Mutational analysis of a minibinder against a choline-binding protein

The target is the choline-binding protein of Ligilactobacillus salivarius.

Target sequence: MTIGEKYIPTQDKVVWYSDDGTILYGWQNIDGKVHYFDKITGKMTTGQKNIDGYWYLFDSKGVMQQGFQNIGYQNKTVYYNEDGWMLYGWQNIDGKVYYFDKVTGKMTVGQKNIGEHWYLFNSKGVMQRGFQYISYQNKKVYYNKDDWMLYGH

Starting binder sequence: MTFEELEAAGEEYLKQFDVWLDKEIKVYNQPNKKSKKTKELAKEAEKEYKKLDKLRKKFRKMLAQWLEENQ

Co-folded model of the target and the binder:
């Protein structure tokens, strides 16, 4: 009786046998790690997968990933929340503001026009805020980063 | 205008930006993009954006005037 992970060479898939000898399907929590097995074939999911309208990422062991992830061959950084969903658009993560492309989920770096306003994101994707000191006559002036391009930047 | 007036306008604008952003993020994080809840949240975000847009325009005008007067 086979229990646990098994590679099926003739079908080029990995399945998981439960204690009763049946194959696992769908969402499964195995030893505290989340997996997804194809609902028809039982094939363990690896890589990027759209499941019920959400994009997930699974590692080579089939484990669902969370947090910031670099998709190296696509030269992009994306973010998966605690449910494993790729996030899009404006996001606040640990008190820092990011913008992920609405289509690809690519984290924005550098200058970006969003909703007809300019923003600046640092190399880690964090939106920059603050004021700029204008030292002529020793006066301080406030700039929001989305106004940066209008007044000399 | 005074620098204190410019600073107050900038602070009001930045505060409203955070208010709008909190509402906007809630819309993006809804599982069903067409639900009644999502549409209600989108209306709330739009309402805050309209306030933000007014404050942004006010601050931009004041900043431009201050810079011209103090260059």
């Amino acid at each position: 009786m086979t229990i646990g992970e098994k590679y099926i060479p003739t079908q080029d898939k990995v399945v998981w046998y439960s204690d009763d000898g049946t194959i696992l399907y769908g969402w499964q929590n195995i030893d505290g790690k989340v997996h997804y097995f194809d609902k028809i074939t039982g094939k363990m999911t690896t890589g990027q997968k759209n499941i019920d309208g959400y994009w997930y990422l699974f590692d080579s062991k089939g484990v669902m990933q969370q947090g910031f992830q670099n998709i190296g061959y696509q030269n992009k950084t994306v973010y998966y929340n605690e449910d494993g969903w790729m996030l899009y658009g404006w996001q606040n993560i640990d008190g820092k503001v990011y913008y992920f492309d609405k289509v690809t989920g690519k984290m924005t770096v550098g200058q970006k026009n969003i909703g007809e306003h300019w923003y600046l994101f640092n190399s880690k994707g964090v939106m920059q805020r603050g004021f700029q000191y204008i030292s002529y006559q020793n006066k301080k002036v406030y700039y929001n980063k989305d106004d940066w391009m209008l007044y000399g930047h | 205008m005074t620098f204190e007036e410019l600073e107050a306008a900038g602070e009001e604008y930045l505060k409203q930006f955070d208010v709008w952003l909190d509402k906007e993020i809630k819309v993006y994080n809804q599982p069903n993009k067409k639900s009644k809840k999502t549409k209600e949240l989108a209306k709330e975000a739009e309402k805050e954006y309209k306030k933000l847009d007014k404050l942004r325009k006010k601050f931009r005008k004041m900043l431009a005037q201050w810079l011209e007067e103090n260059q």

All structures and effects on binding described here are computed, not measured.

Step 1. With G10->Y, L21->V and I25->A in the binder's first helix, predicted binding is far stronger. Y10 packs against target G130 and F131 and hydrogen-bonds to the G130 backbone, where glycine made no stable contact. The smaller V21 keeps target W90 but trades V97 for Q91, and A25 only grazes the surface. The binder shifts, bringing its F3 onto target F131 and its F17 onto target W90. Added aromatic packing plausibly helps, though the mutations cannot be separated. This design becomes the baseline.

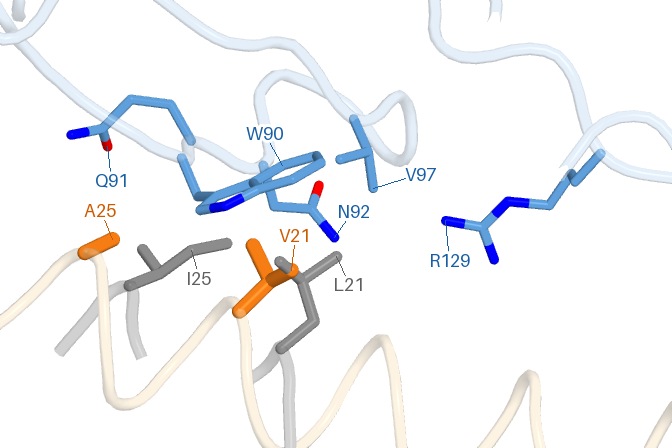
L21->V and I25->A near target W90, Q91, N92 and V97, with old side chains gray, new ones orange and target residues blue. Each close-up shows one of several predicted models, with close polar atoms joined by dashes; the text goes by what most predictions agree on, which may be fewer bonds.

Step 2. A25->I, combined with L63->K and N70->Q in the second helix, ranks far lower. I25 again lies against target W90, Q91 and N92, K63 reaches target L150, and position 70 stays out of contact. Binder L14 and V21 lose their packing with target R129 and Q91, respectively. These mixed changes do not explain so large a drop.

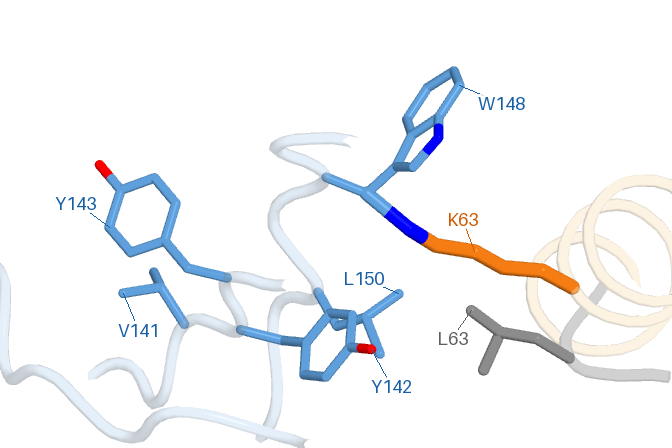
L63->K near target Y142, W148 and L150.

Step 3. The variant carrying Y10->A, W20->Y and P31->S ranks worse. A10 still touches target F131 but loses the packing and hydrogen bond at G130. Y20 only brushes target W90, the loop residue S31 keeps target Y54, and the pose moves. Shrinking two aromatic side chains probably costs useful contact area.

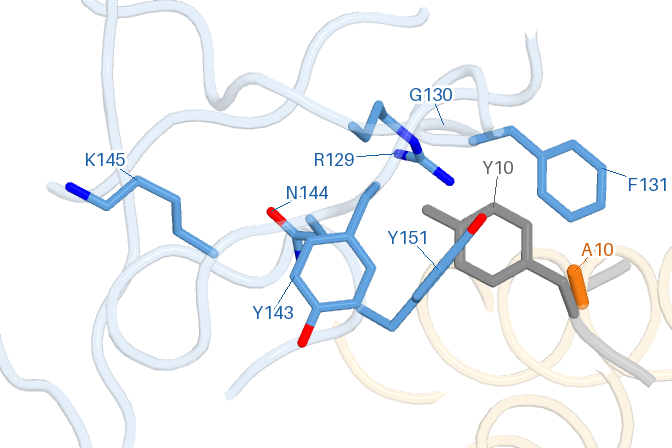
Y10->A near target R129, G130 and F131.

Step 4. Y13->S, E24->T and Y28->N together rank higher. N28 keeps target Y88 and exchanges the tyrosine's contacts with G89 and K102 for a hydrogen bond to the W90 backbone. T24 stays against target W90, while S13 gives up target K145. Elsewhere, binder N29 hydrogen-bonds to target Q91, and binder R56 forms a salt bridge with target D146. The new polar contacts may outweigh the lost packing. All three mutations are carried forward.

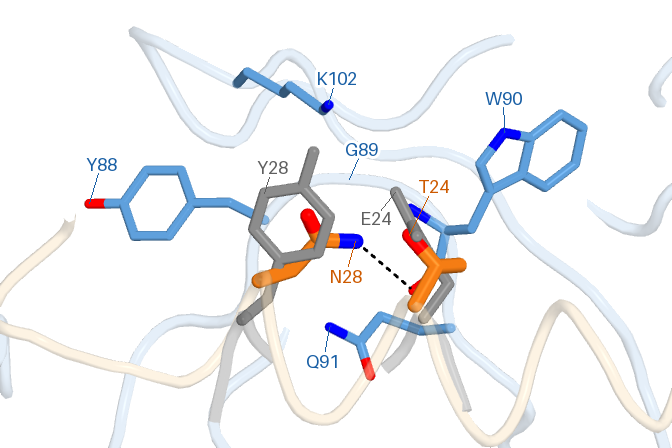
Y28->N and E24->T near target Y88, W90 and K102.

Step 5. After V21->I, N28->D and L67->H, predicted affinity is lower. D28 gains a salt bridge to target K102 but loses the bond to the W90 backbone, possibly because aspartate lacks asparagine's hydrogen-bond donor. I21 contacts target W90 instead of Q91, and the more polar H67 keeps target Y151 but releases K140.

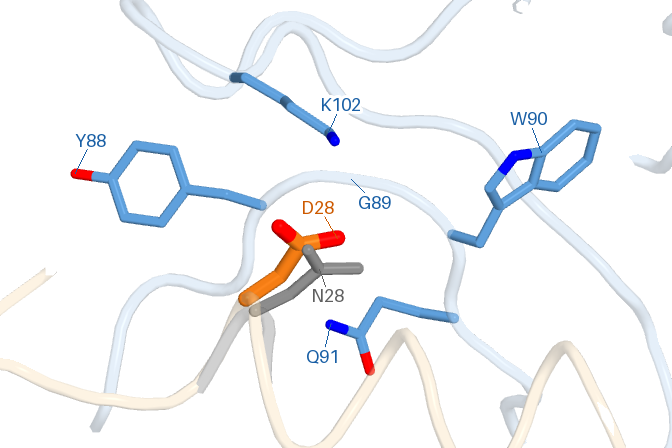
N28->D near target Y88, W90 and K102.

Step 6. The combination of A25->V, R60->K and W66->F is inferior by the score. V25 touches target Q91 as alanine did, and F66 adds target Y133 to its Y142 contact. K60, shorter than arginine, does not maintain the salt bridge to target D147. That loss may contribute, as may binder N28 parting from target Y88.

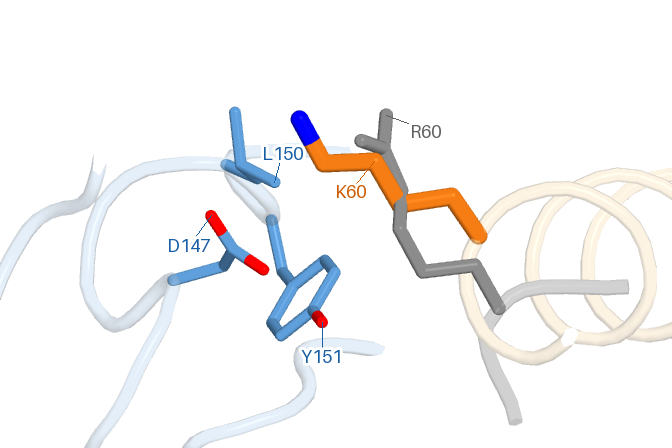
R60->K near target D147, L150 and Y151.

Step 7. Y10->F, A25->V and W66->F give weaker predicted binding. Without the hydroxyl, F10 cannot bond to the backbone of target G130 and retains only F131. V25 stays on target Q91, while F66 this time finds no lasting partner. Two mutations are shared with step 6, so the drop cannot be assigned to the hydroxyl alone.

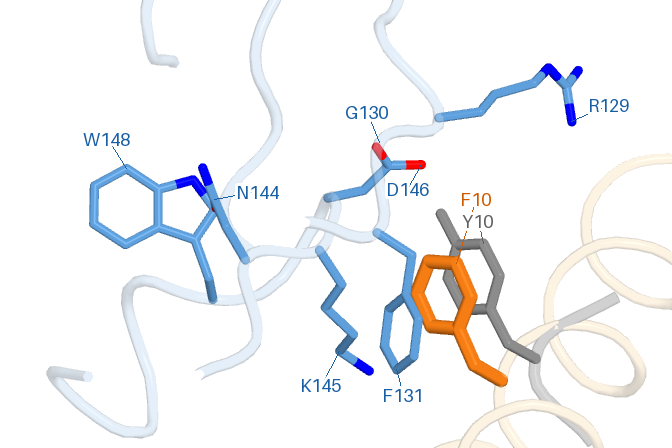
Y10->F near target G130, F131 and N144.

Step 8. With L14->D and A25->E, the design is superior by the score. Leucine scarcely reached target R129, whereas D14 forms both a salt bridge and a backbone hydrogen bond with it. E25 lies along target Q91 and extends to bond with the N92 backbone. Both acids appear to suit their polar neighbours, although binder R56 loses its hydrogen bond to target H117. The pair joins the baseline.

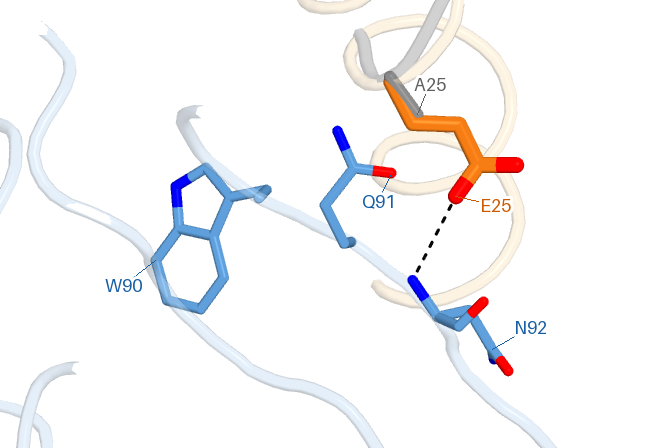
A25->E near target W90, Q91 and N92.

Step 9. F17->Y, E25->L and R60->Y rank far worse, and no reliable binding geometry is predicted. In the baseline, F17 sits among target W90, V97, Y119, M127 and K145, a largely nonpolar site where a hydroxyl may be hard to bury. Leucine also lacks the hydrogen-bonding group of binder E25, while binder R60 was only marginally in contact.

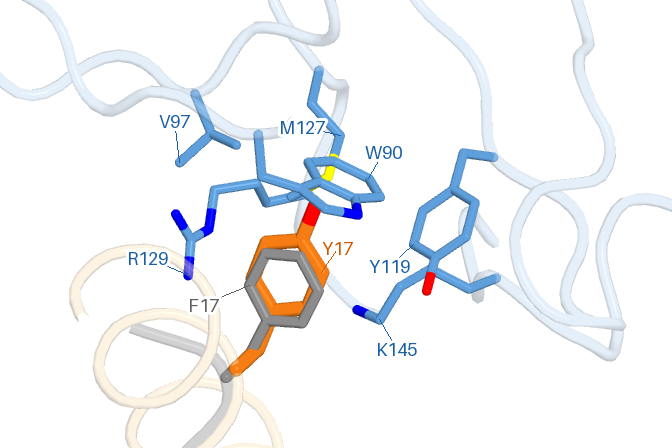
F17->Y, overlaid on the baseline pose, near target W90, V97, Y119 and M127.

Step 10. Predicted affinity is far lower with D14->Y and N29->M, and the binder cannot be placed with confidence. Tyrosine removes the charge that paired with target R129. Methionine replaces an asparagine that rested on target W85 and hydrogen-bonded to Q91. Losing these polar groups is a plausible cause.

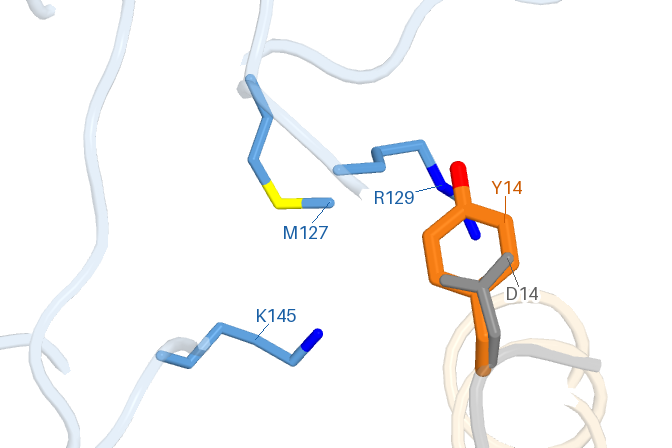
D14->Y, overlaid on the baseline pose, near target M127, R129 and K145.

Step 11. The variant with Y10->F, F17->W and E25->M ranks much lower. Packing largely survives, and W17 meets the same target residues as phenylalanine. However, F10 and M25 lose the hydrogen bonds to the target backbone at G130 and N92, respectively. This suggests that nonpolar contact does not replace those bonds, though the bulk of W17 may also matter.

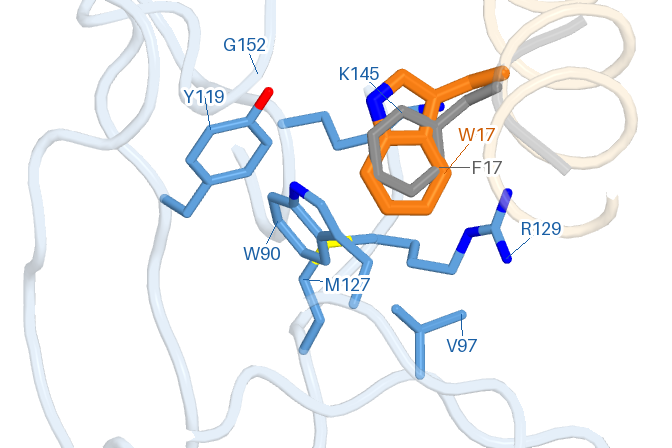
F17->W near target W90, V97, Y119 and M127.

Step 12. F3->W, L6->E and N29->F make predicted binding far weaker, leaving no dependable pose. Binder F3 and L6 both lay against target F131, so a larger ring and a charge may disrupt that hydrophobic cluster. As in step 10, position 29 also loses the amide suited to bonding with target Q91.

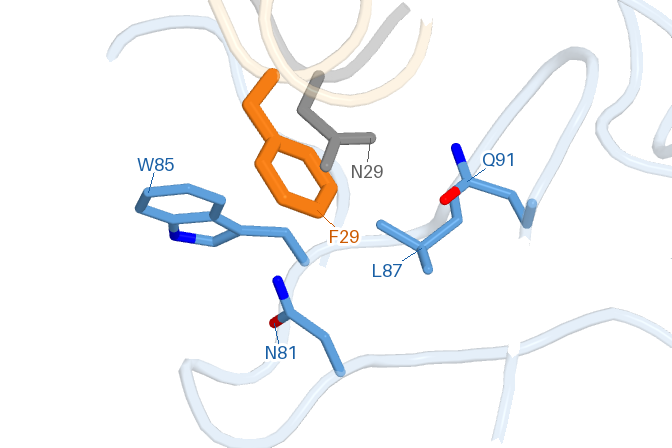
N29->F near target W85, L87 and Q91.

Step 13. With W20->Y and F59->Y, the ranking is about unchanged. Y20 stays on target W90 and Y59 on target F131, suggesting that both sites accept another aromatic ring. Binder Y49 gains a bond to the backbone of target G115, while binder L63 leaves target Y142. Neither mutation is kept.

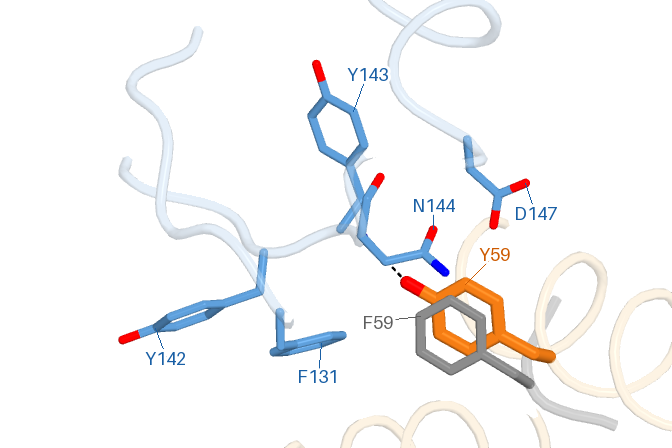
F59->Y near target F131, Y142 and N144.

Step 14. Y10->G, V21->L and N28->Y, each restoring a starting residue, are far inferior by the score. L21 and Y28 add packing around target W90, but the bond to its backbone disappears, and G10 loses hold of target G130 and F131. The binder shifts, and its D14 loses the salt bridge to target R129. The extra bulk apparently cannot compensate.

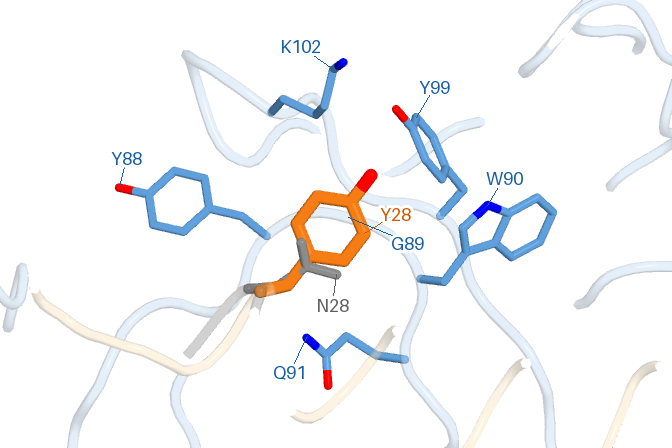
N28->Y near target Y88, G89, W90 and K102.

Step 15. E25->D, R60->K and L67->A rank far worse. D25 still touches target Q91 but seems too short to bond with the N92 backbone. A67 loses leucine's packing with target K140 and Y151, while position 60 remains peripheral. Backbone hydrogen bonds from binder D14 to target R129 and from binder N29 to target Y54 also vanish, suggesting a wider loosening.

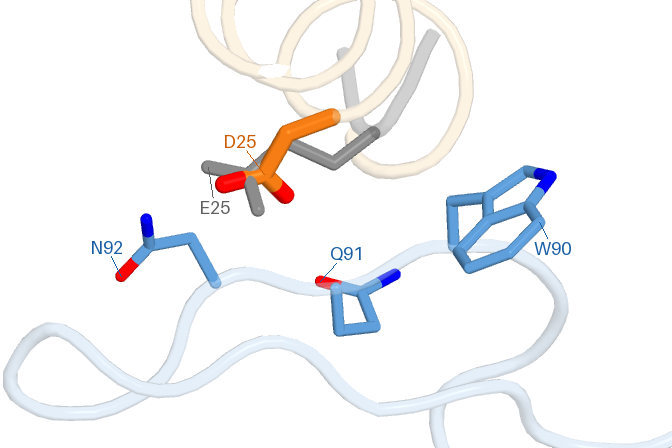
E25->D near target W90, Q91 and N92.

Step 16. For F3->Y with F17->Y, predicted affinity is much lower, and no trustworthy complex emerges. Each mutation adds only a hydroxyl, to rings that lay against target F131 and Y133 and in the site around target V97, respectively. The shared result with step 9 casts suspicion on Y17, although it is never tested alone.

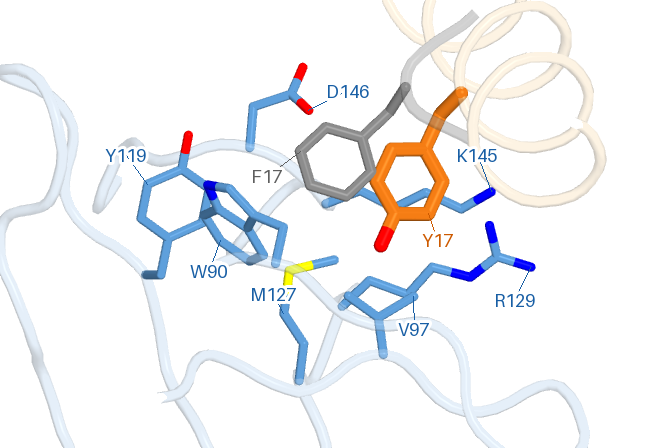
F17->Y near target W90, V97, Y119 and M127.

The best design is that of step 8, which ranks far higher than the start. Its net mutations are G10->Y, Y13->S, L14->D, L21->V, E24->T, I25->E and Y28->N.

Final binder sequence: MTFEELEAAYEESDKQFDVWVDKTEKVNNQPNKKSKKTKELAKEAEKEYKKLDKLRKKFRKMLAQWLEENQ

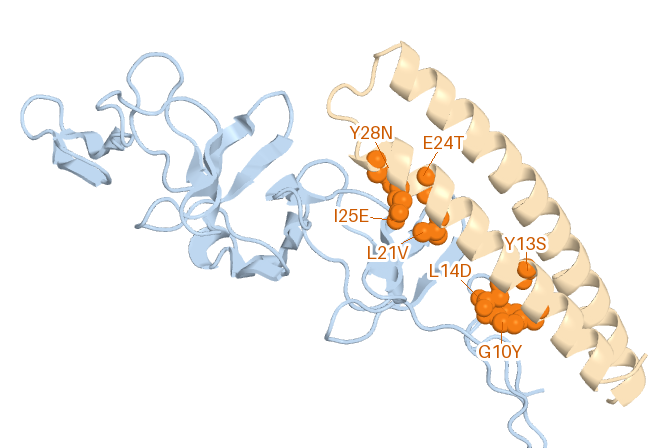
The final complex, with the target pale blue, the binder pale orange and side chains that differ from the start as orange spheres.

Against this target, the predictions favor a binder that covers two hydrophobic patches. Binder F3, L6, Y10, F59 and L63 gather around target F131, with binder W66 and L67 extending the contact to target Y133, K140 and Y151. At target W90, the preferred arrangement is phenylalanine at binder position 17, an aromatic ring at 20 and compact side chains at 21 and 24.

Around these patches, the predictions favor polar groups that reach the target backbone: tyrosine at 10 for G130, glutamate at 25 for N92 and asparagine at 28 for W90. Aspartates at 14 and 18 pair with target R129, and asparagine at 29 bonds to target Q91.

They disfavor removing these polar groups, adding a hydroxyl or bulk at binder positions 3 and 17, placing a charge at 6, and making 67 small or polar. Because every step combines mutations, each single-position preference remains an inference.